# Side-chain replacements in a minibinder for a gamma-butyrobetaine hydroxylase-like domain

The target is a Nitrobacteraceae protein containing a gamma-butyrobetaine hydroxylase-like N-terminal domain.

Target sequence: MSVAPSKLARIDVAPARIGVSADLDALELVLDHGEQLRLPAGALRAACRCAFCVRARIDGVFPERFDGLAITGVAPIGGYAVNLAFSDGHNRGIYPWSLLRALGDE

Starting binder, 75 residues: GPPKKGEKVTVESLEEAFEPALEYDEINEMHDAIKAAFEKILEDHPEQAAEIGKNFIEAQERIIRRWAEIQEAKG

In silico complex, binder last:
Amino acid sequence: MSVAPSKLARIDVAPARIGVSADLDALELVLDHGEQLRLPAGALRAACRCAFCVRARIDGVFPERFDGLAITGVAPIGGYAVNLAFSDGHNRGIYPWSLLRALGDE
Amino acid sequence: GPPKKGEKVTVESLEEAFEPALEYDEINEMHDAIKAAFEKILEDHPEQAAEIGKNFIEAQERIIRRWAEIQEAKG
């Protein structure tokens, strides 16, 4: 018995709530359906694909893990993504809602 | 160029829309050009926001890798 074909989720609506945890170590999302995601800062930082991070990956110097990070800024981009800043000074990453959801499914 | 109104936004059409970023030598200006193009495409195609978001990361990486190749060729 195969499941019906997957439906694309409507991701044209921003999360109902987005914030940084009290310890600053995670991004917390509440979606329209009441679903909650908690995304550790290290996982978010490791997922960054900004120009500097892609360059570091090309050069073979991208770190294997990020410990002790805090999220120091969250800035919306066009209602469909956020820019995140971290305590290590990294602040150019763009995270569409689809990326954040994918990270939450891991 | 950028996808036209009504066109499906794909990884390839996003990459094409980001190609003007390749003209910058400075990494911040190049990245800002990608960001600005992404923001405009989201504004122009709100009905495709989920698909644009899914396709953005790959398109961004493709352009940045092409940019890096161009910079290395300059010596």

The target site includes a helical stretch from Ala51 to Ile58, nonpolar strand residues Ile77, Ile94 and Pro96, and loops carrying Arg49, Tyr80 and Arg92. The binder covers it with its second and third helices. All structures and binding effects described here are computed, not measured.

## Isoleucine 64 to leucine

Once isoleucine 64 to leucine is introduced, the design is predicted to bind much more weakly. Binder Ile64, in the third helix, packs against target Ala51 and Val54, whereas the variant has no reliable bound model. The two side chains differ in branching but not size, which suggests a fit that depends on shape.

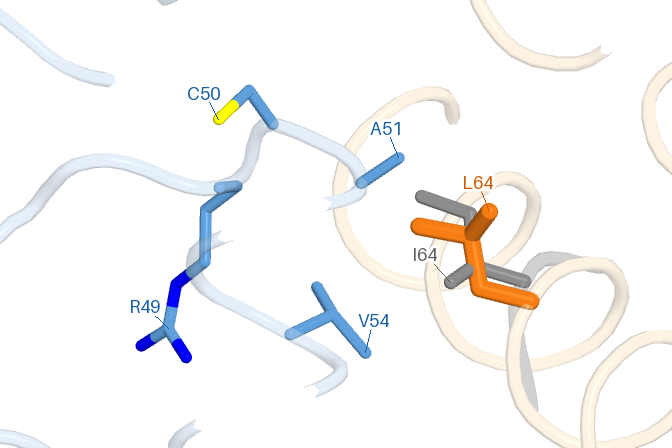
Isoleucine 64 to leucine near target Ala51 and Val54, with the old side chain gray, the new one orange and target residues blue. In every panel, a dashed line is a polar contact in that particular model; a bond that most other predictions lack is treated as absent in the text.

## Histidine 31 to aspartate and glutamate 69 to lysine

Consider histidine 31 to aspartate with glutamate 69 to lysine. Relative to the running best, predicted affinity is sharply lowered. In the second helix, binder His31 contacts target Cys50, Ala51 and Arg92 and hydrogen bonds to the backbone of the latter two. Binder Glu69 has no persistent partner. The variant cannot be placed dependably, so the responsible replacement is unknown.

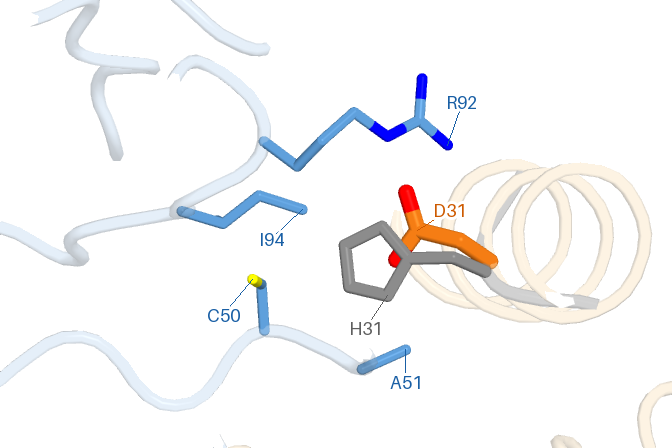
Histidine 31 to aspartate, overlaid on the earlier pose, near target Cys50, Ala51 and Arg92.

## Alanine 50 to tyrosine and phenylalanine 56 to valine

Due to alanine 50 to tyrosine and phenylalanine 56 to valine, the modelled interaction is undermined. Both lie in the third helix. Binder position 50 trades target Ile11 for Asp12 and Ser98, and binder Ala68 gains contact with target Arg55. However, binder Phe56 rests on target Ile94, while the smaller valine only grazes Pro96. Lost nonpolar packing may outweigh the gains.

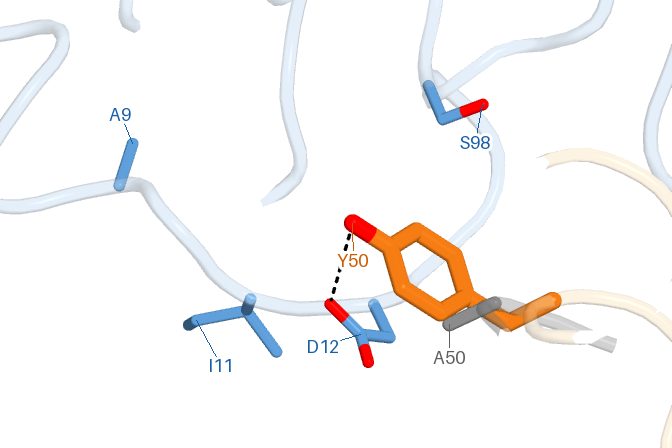
Alanine 50 to tyrosine near target Ile11, Asp12 and Ser98.

## Isoleucine 27 to proline and alanine 50 to lysine

With isoleucine 27 to proline and alanine 50 to lysine, the design becomes a far weaker binder in the prediction. Binder Ile27 lies against target Ala51 and Phe52, and binder Ala50 against target Ile11. No trustworthy complex emerges. Proline may distort the second helix, though lysine could also contribute.

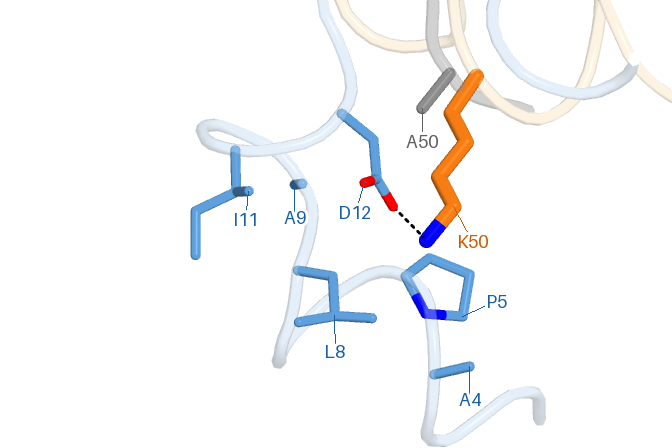
Alanine 50 to lysine near target Ala9, Ile11 and Asp12.

## Phenylalanine 38 to tryptophan and alanine 49 to isoleucine

Consider phenylalanine 38 to tryptophan with alanine 49 to isoleucine. Computed affinity falls far below that of the running best. The larger ring at binder position 38 keeps target Ala81 and Ile94 but exchanges Ile77 for Pro96. Binder position 49 meets target Tyr80 before and after. These modest changes do not explain so large a loss.

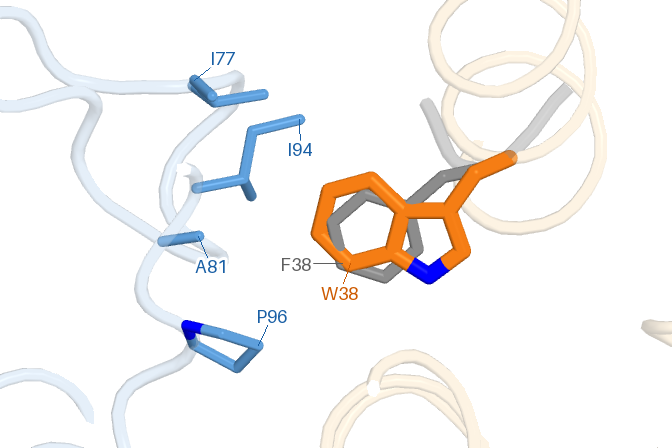
Phenylalanine 38 to tryptophan among target Ile77, Ala81, Ile94 and Pro96.

## Glutamate 39 to serine and isoleucine 64 to lysine

Due to glutamate 39 to serine and isoleucine 64 to lysine, the predicted interaction is severely undermined, and the binding mode becomes uncertain. Serine shortens a side chain that reaches target Ile77. Lysine brings a charge to the nonpolar contact with target Ala51 and Val54, a plausible cause given that even leucine is disfavored there.

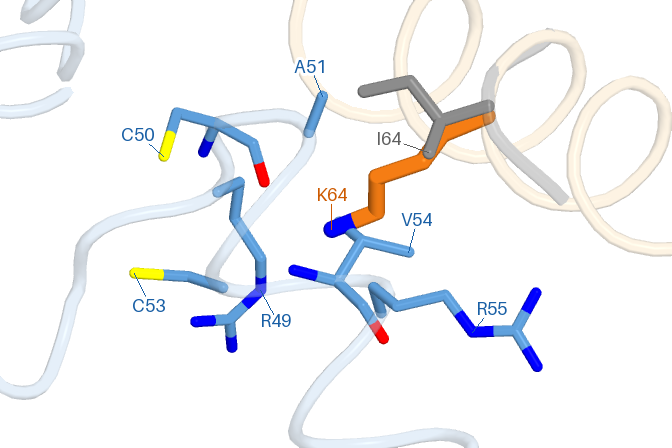
Isoleucine 64 to lysine, overlaid on the earlier pose, near target Ala51, Val54 and Arg55.

## Lysine 54 to valine and glutamate 61 to tyrosine

Once lysine 54 to valine and glutamate 61 to tyrosine are introduced, binding is expected to be much weaker. Binder position 54 goes from brushing target Ser98 to hydrogen bonding with it through the binder backbone. Binder Tyr61 still contacts target Val54 but lacks the glutamate's salt bridge to target Arg49. Losing that charge pair is the likelier cause.

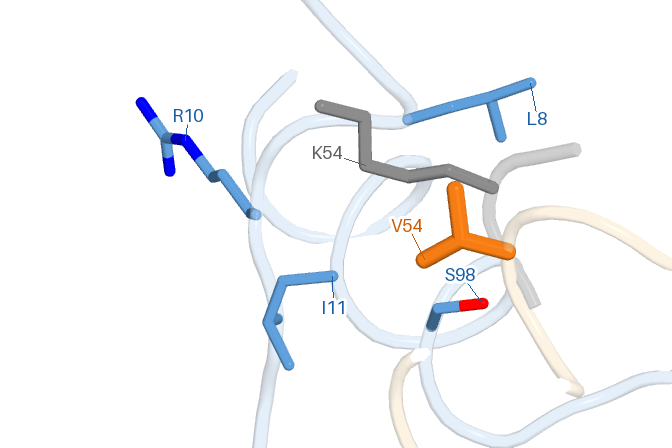
Lysine 54 to valine near target Ile11 and Ser98.

## Aspartate 32 to asparagine and lysine 54 to arginine

Consider aspartate 32 to asparagine with lysine 54 to arginine. Relative to the running best, modelled affinity is lowered. Binder Asp32 forms a salt bridge with target Arg92, whereas neutral asparagine holds no lasting contact. Either basic residue at position 54 only skims target Ser98, so the missing charge probably explains the result.

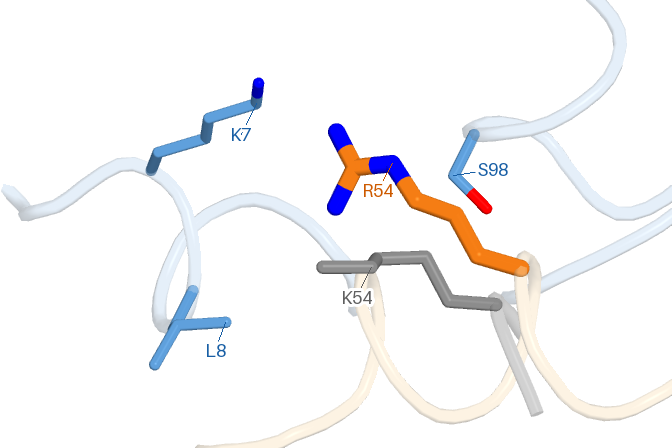
Lysine 54 to arginine near target Lys7, Leu8 and Ser98.

## Glutamate 26 to aspartate and lysine 35 to glutamate

Due to glutamate 26 to aspartate and lysine 35 to glutamate, the computed interaction is greatly weakened. The binder shifts, and its position 35 leaves target Ile77 and Ile94 for a salt bridge with Arg49. Binder Asn28 loses target Phe52, and binder His31 loses target Ala51. Loop position 26, previously unengaged, merely grazes target Arg10. The new salt bridge apparently cannot offset the displacement.

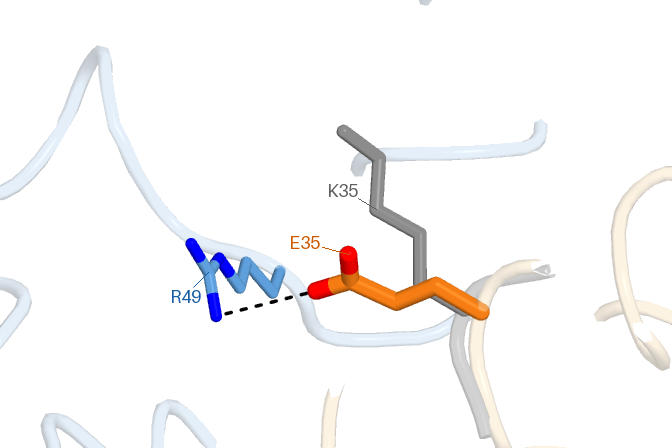
Lysine 35 to glutamate beside target Arg49, with the old binder overlaid on the new pose.

## Lysine 35 to arginine and isoleucine 57 to arginine

Once lysine 35 to arginine and isoleucine 57 to arginine are introduced, predicted binding is far weaker, with no dependable pose. Binder Lys35 lies on target Ile77 and Ile94, and binder Ile57 on target Arg49 and Pro96. An arginine at 57 could both spoil nonpolar packing and repel target Arg49, although neither replacement is tested alone.

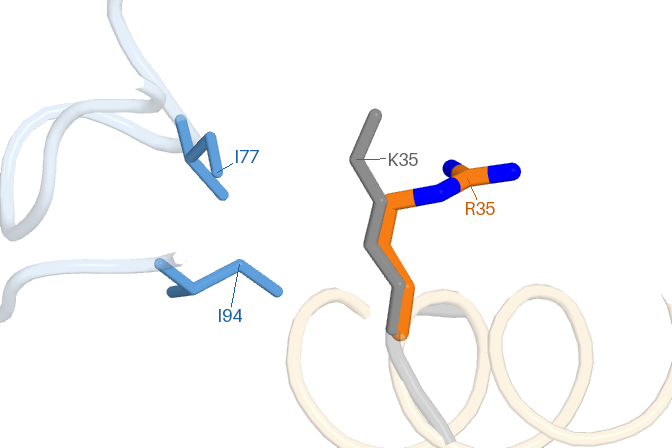
Lysine 35 to arginine, overlaid on the earlier pose, near target Ile77 and Ile94.

## Alanine 49 to glutamine and alanine 68 to tyrosine

Consider alanine 49 to glutamine with alanine 68 to tyrosine. Relative to the running best, predicted affinity is raised. Binder Gln49 maintains contact with target Tyr80. Where binder Ala68 scarcely reaches target Arg55 and Ile58, tyrosine packs against Arg55 and hydrogen bonds to the Ala51 backbone. Binder Asn28 loses target Phe52, and binder His31 its bond to the target Arg92 backbone. Either replacement could supply the gain, and both carry forward.

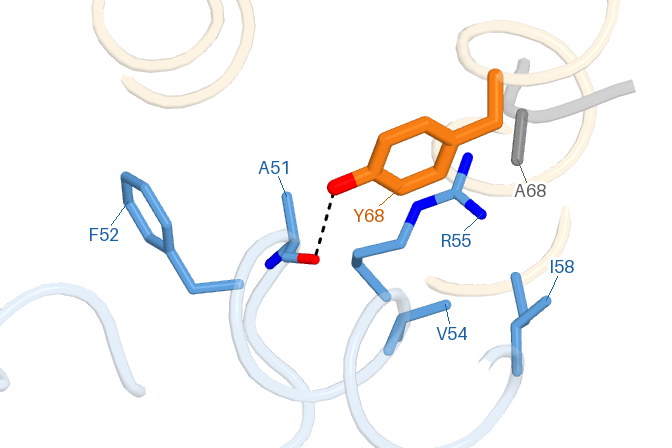
Alanine 68 to tyrosine near target Ala51, Arg55 and Ile58.

## Phenylalanine 38 to tryptophan

With phenylalanine 38 to tryptophan alone, the modelled interaction is essentially undisturbed, and the replacement is not kept. The ring again trades target Ile77 for Pro96, while binder Leu42 and Ile57 gain target Tyr80 and Leu99, respectively. This tolerance points toward isoleucine 49 as the earlier liability, though the surrounding sequence now differs.

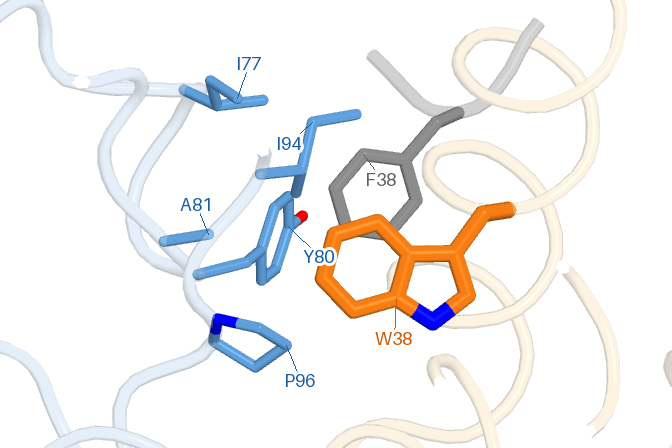
Phenylalanine 38 to tryptophan near target Ile77, Tyr80, Ile94 and Pro96.

## Lysine 35 to phenylalanine and glutamine 49 to valine

Once lysine 35 to phenylalanine and glutamine 49 to valine are introduced, the design is predicted to bind more weakly. Binder Phe35 retains target Ile77 and Ile94, and binder Val49 adds target Asp12 to Tyr80. The contacts do not account for the decline. Valine, like isoleucine, branches close to the backbone, which may suit this helical position poorly.

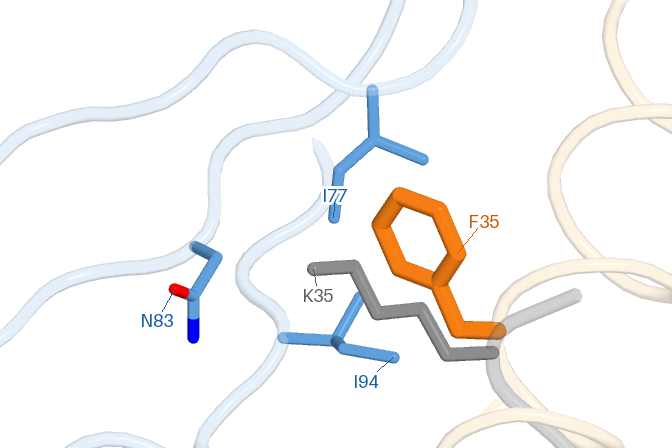
Lysine 35 to phenylalanine near target Ile77, Asn83 and Ile94.

## Alanine 50 to histidine

Consider alanine 50 to histidine. Computed affinity rises above that of the running best, and the replacement is retained. Binder Ala50 by now contacts target Asp12, and histidine extends this to Tyr80 and Ser98. The backbone of binder Lys54 also gains a hydrogen bond to target Ser98. A compact polar ring appears to suit this partly polar surface. Tyrosine and lysine here accompanied other replacements, so they offer no clean comparison.

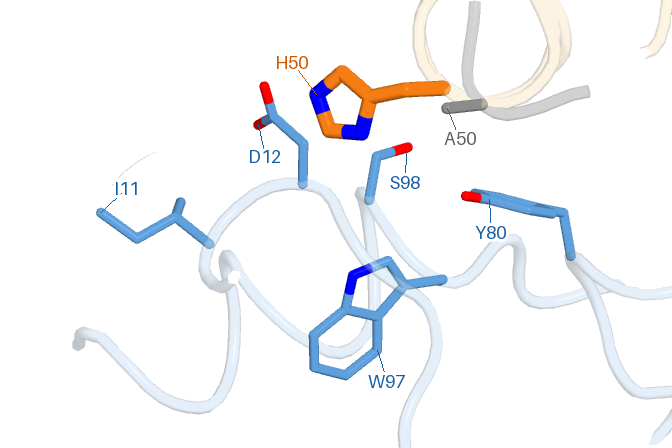
Alanine 50 to histidine near target Asp12, Tyr80 and Ser98.

## Asparagine 28 to aspartate

Due to asparagine 28 to aspartate, the predicted interaction is undermined. Binder Asn28 hydrogen bonds through its backbone to target Arg92, and aspartate forms a salt bridge instead. The contacts alone do not explain the loss, although the new charge may compete with binder Asp32 for that arginine.

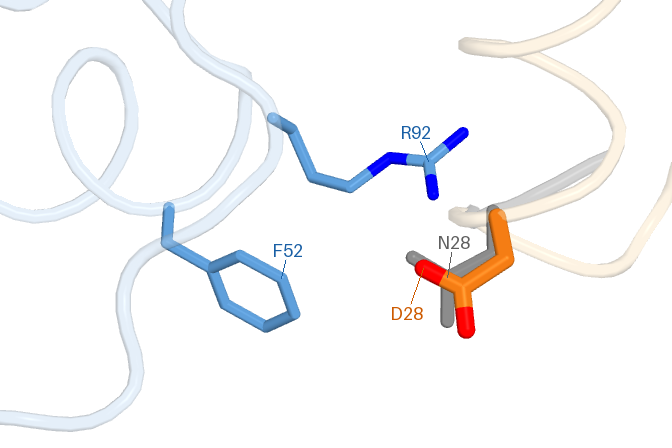
Asparagine 28 to aspartate near target Phe52 and Arg92.

## Histidine 31 to aspartate and tyrosine 68 to alanine

Once histidine 31 to aspartate and tyrosine 68 to alanine are introduced, the design becomes a tighter binder in the prediction, and both carry forward. Binder Asp31 gives up target Cys50, keeps the hydrogen bond to the Ala51 backbone and adds a salt bridge with Arg92. Binder Ala68 forfeits the tyrosine's hold on target Ala51 and Arg55.

Binder Ile27, Asn28 and Met30 gain target Arg55, Phe52 and Ala51, respectively, while binder Lys35, Phe38 and Lys54 shed some contacts. Removing tyrosine may let the second helix settle closer, but the two effects are not separated. The earlier loss with Asp31 may reflect its partner, Lys69, or the different sequence background.

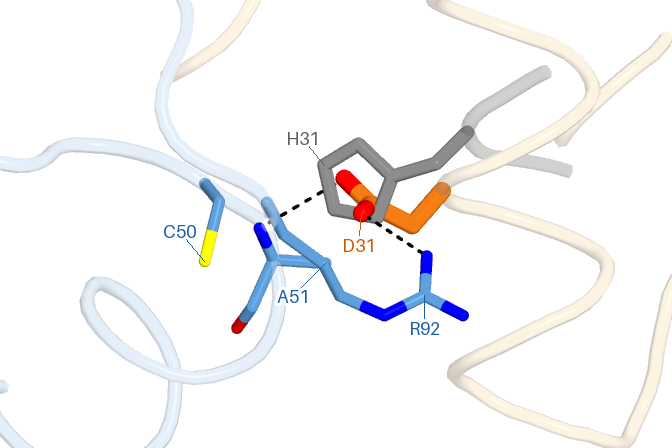
Histidine 31 to aspartate near target Cys50, Ala51 and Arg92.

## Phenylalanine 38 to tyrosine and glutamine 60 to tyrosine

Consider phenylalanine 38 to tyrosine with glutamine 60 to tyrosine. Relative to the running best, expected affinity is greatly lowered, and no reliable complex is obtained. The first replacement brings a hydroxyl toward nonpolar target Ile77 and Ile94. The second puts a bulky ring where glutamine hydrogen bonds to the target Arg49 backbone. Either could disrupt the fit.

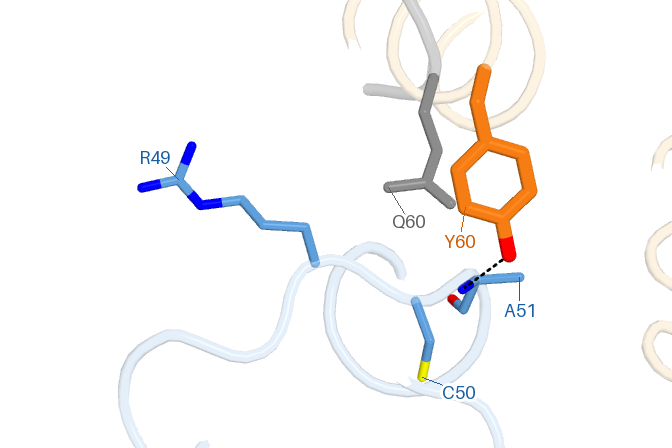
Glutamine 60 to tyrosine near target Arg49, Cys50 and Ala51.

## The best design and what the predictions favor

The best design differs from the start by Asp31, Gln49 and His50. It is predicted to bind far better, with a confidently modelled interface.

Final binder: GPPKKGEKVTVESLEEAFEPALEYDEINEMDDAIKAAFEKILEDHPEQQHEIGKNFIEAQERIIRRWAEIQEAKG

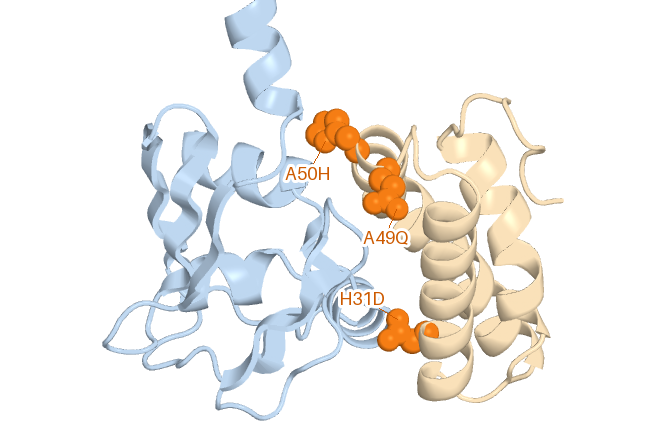
The final complex, with the target pale blue, the binder pale orange and side chains that differ from the start as orange spheres.

The predictions favor nonpolar packing supported by precisely placed charges. Binder Ile27 and Ile64 cover the target helix around Ala51, Phe38 and Phe56 meet target Ile94, and Ile57 meets target Pro96. Position 64 prefers isoleucine even over leucine, while position 38 tolerates tryptophan without benefit.

Acidic side chains at binder positions 31 and 32 pair with target Arg92, and binder Glu61 pairs with target Arg49, whose backbone bonds to binder Gln60. Near target Tyr80, polar residues are favored: in the final model, binder Gln49 hydrogen bonds to the target Gly79 backbone and binder His50 to target Asp12. Binder position 68 can remain small.

The predictions argue against leucine at 64 and aspartate at 28, each tested alone. Paired replacements suggest, less firmly, avoiding proline at 27, charge at 57 or 64, valine or isoleucine at 49, a smaller residue at 56, tyrosine at 38 or 60, replacement of Lys35, and loss of the acids at 32 and 61.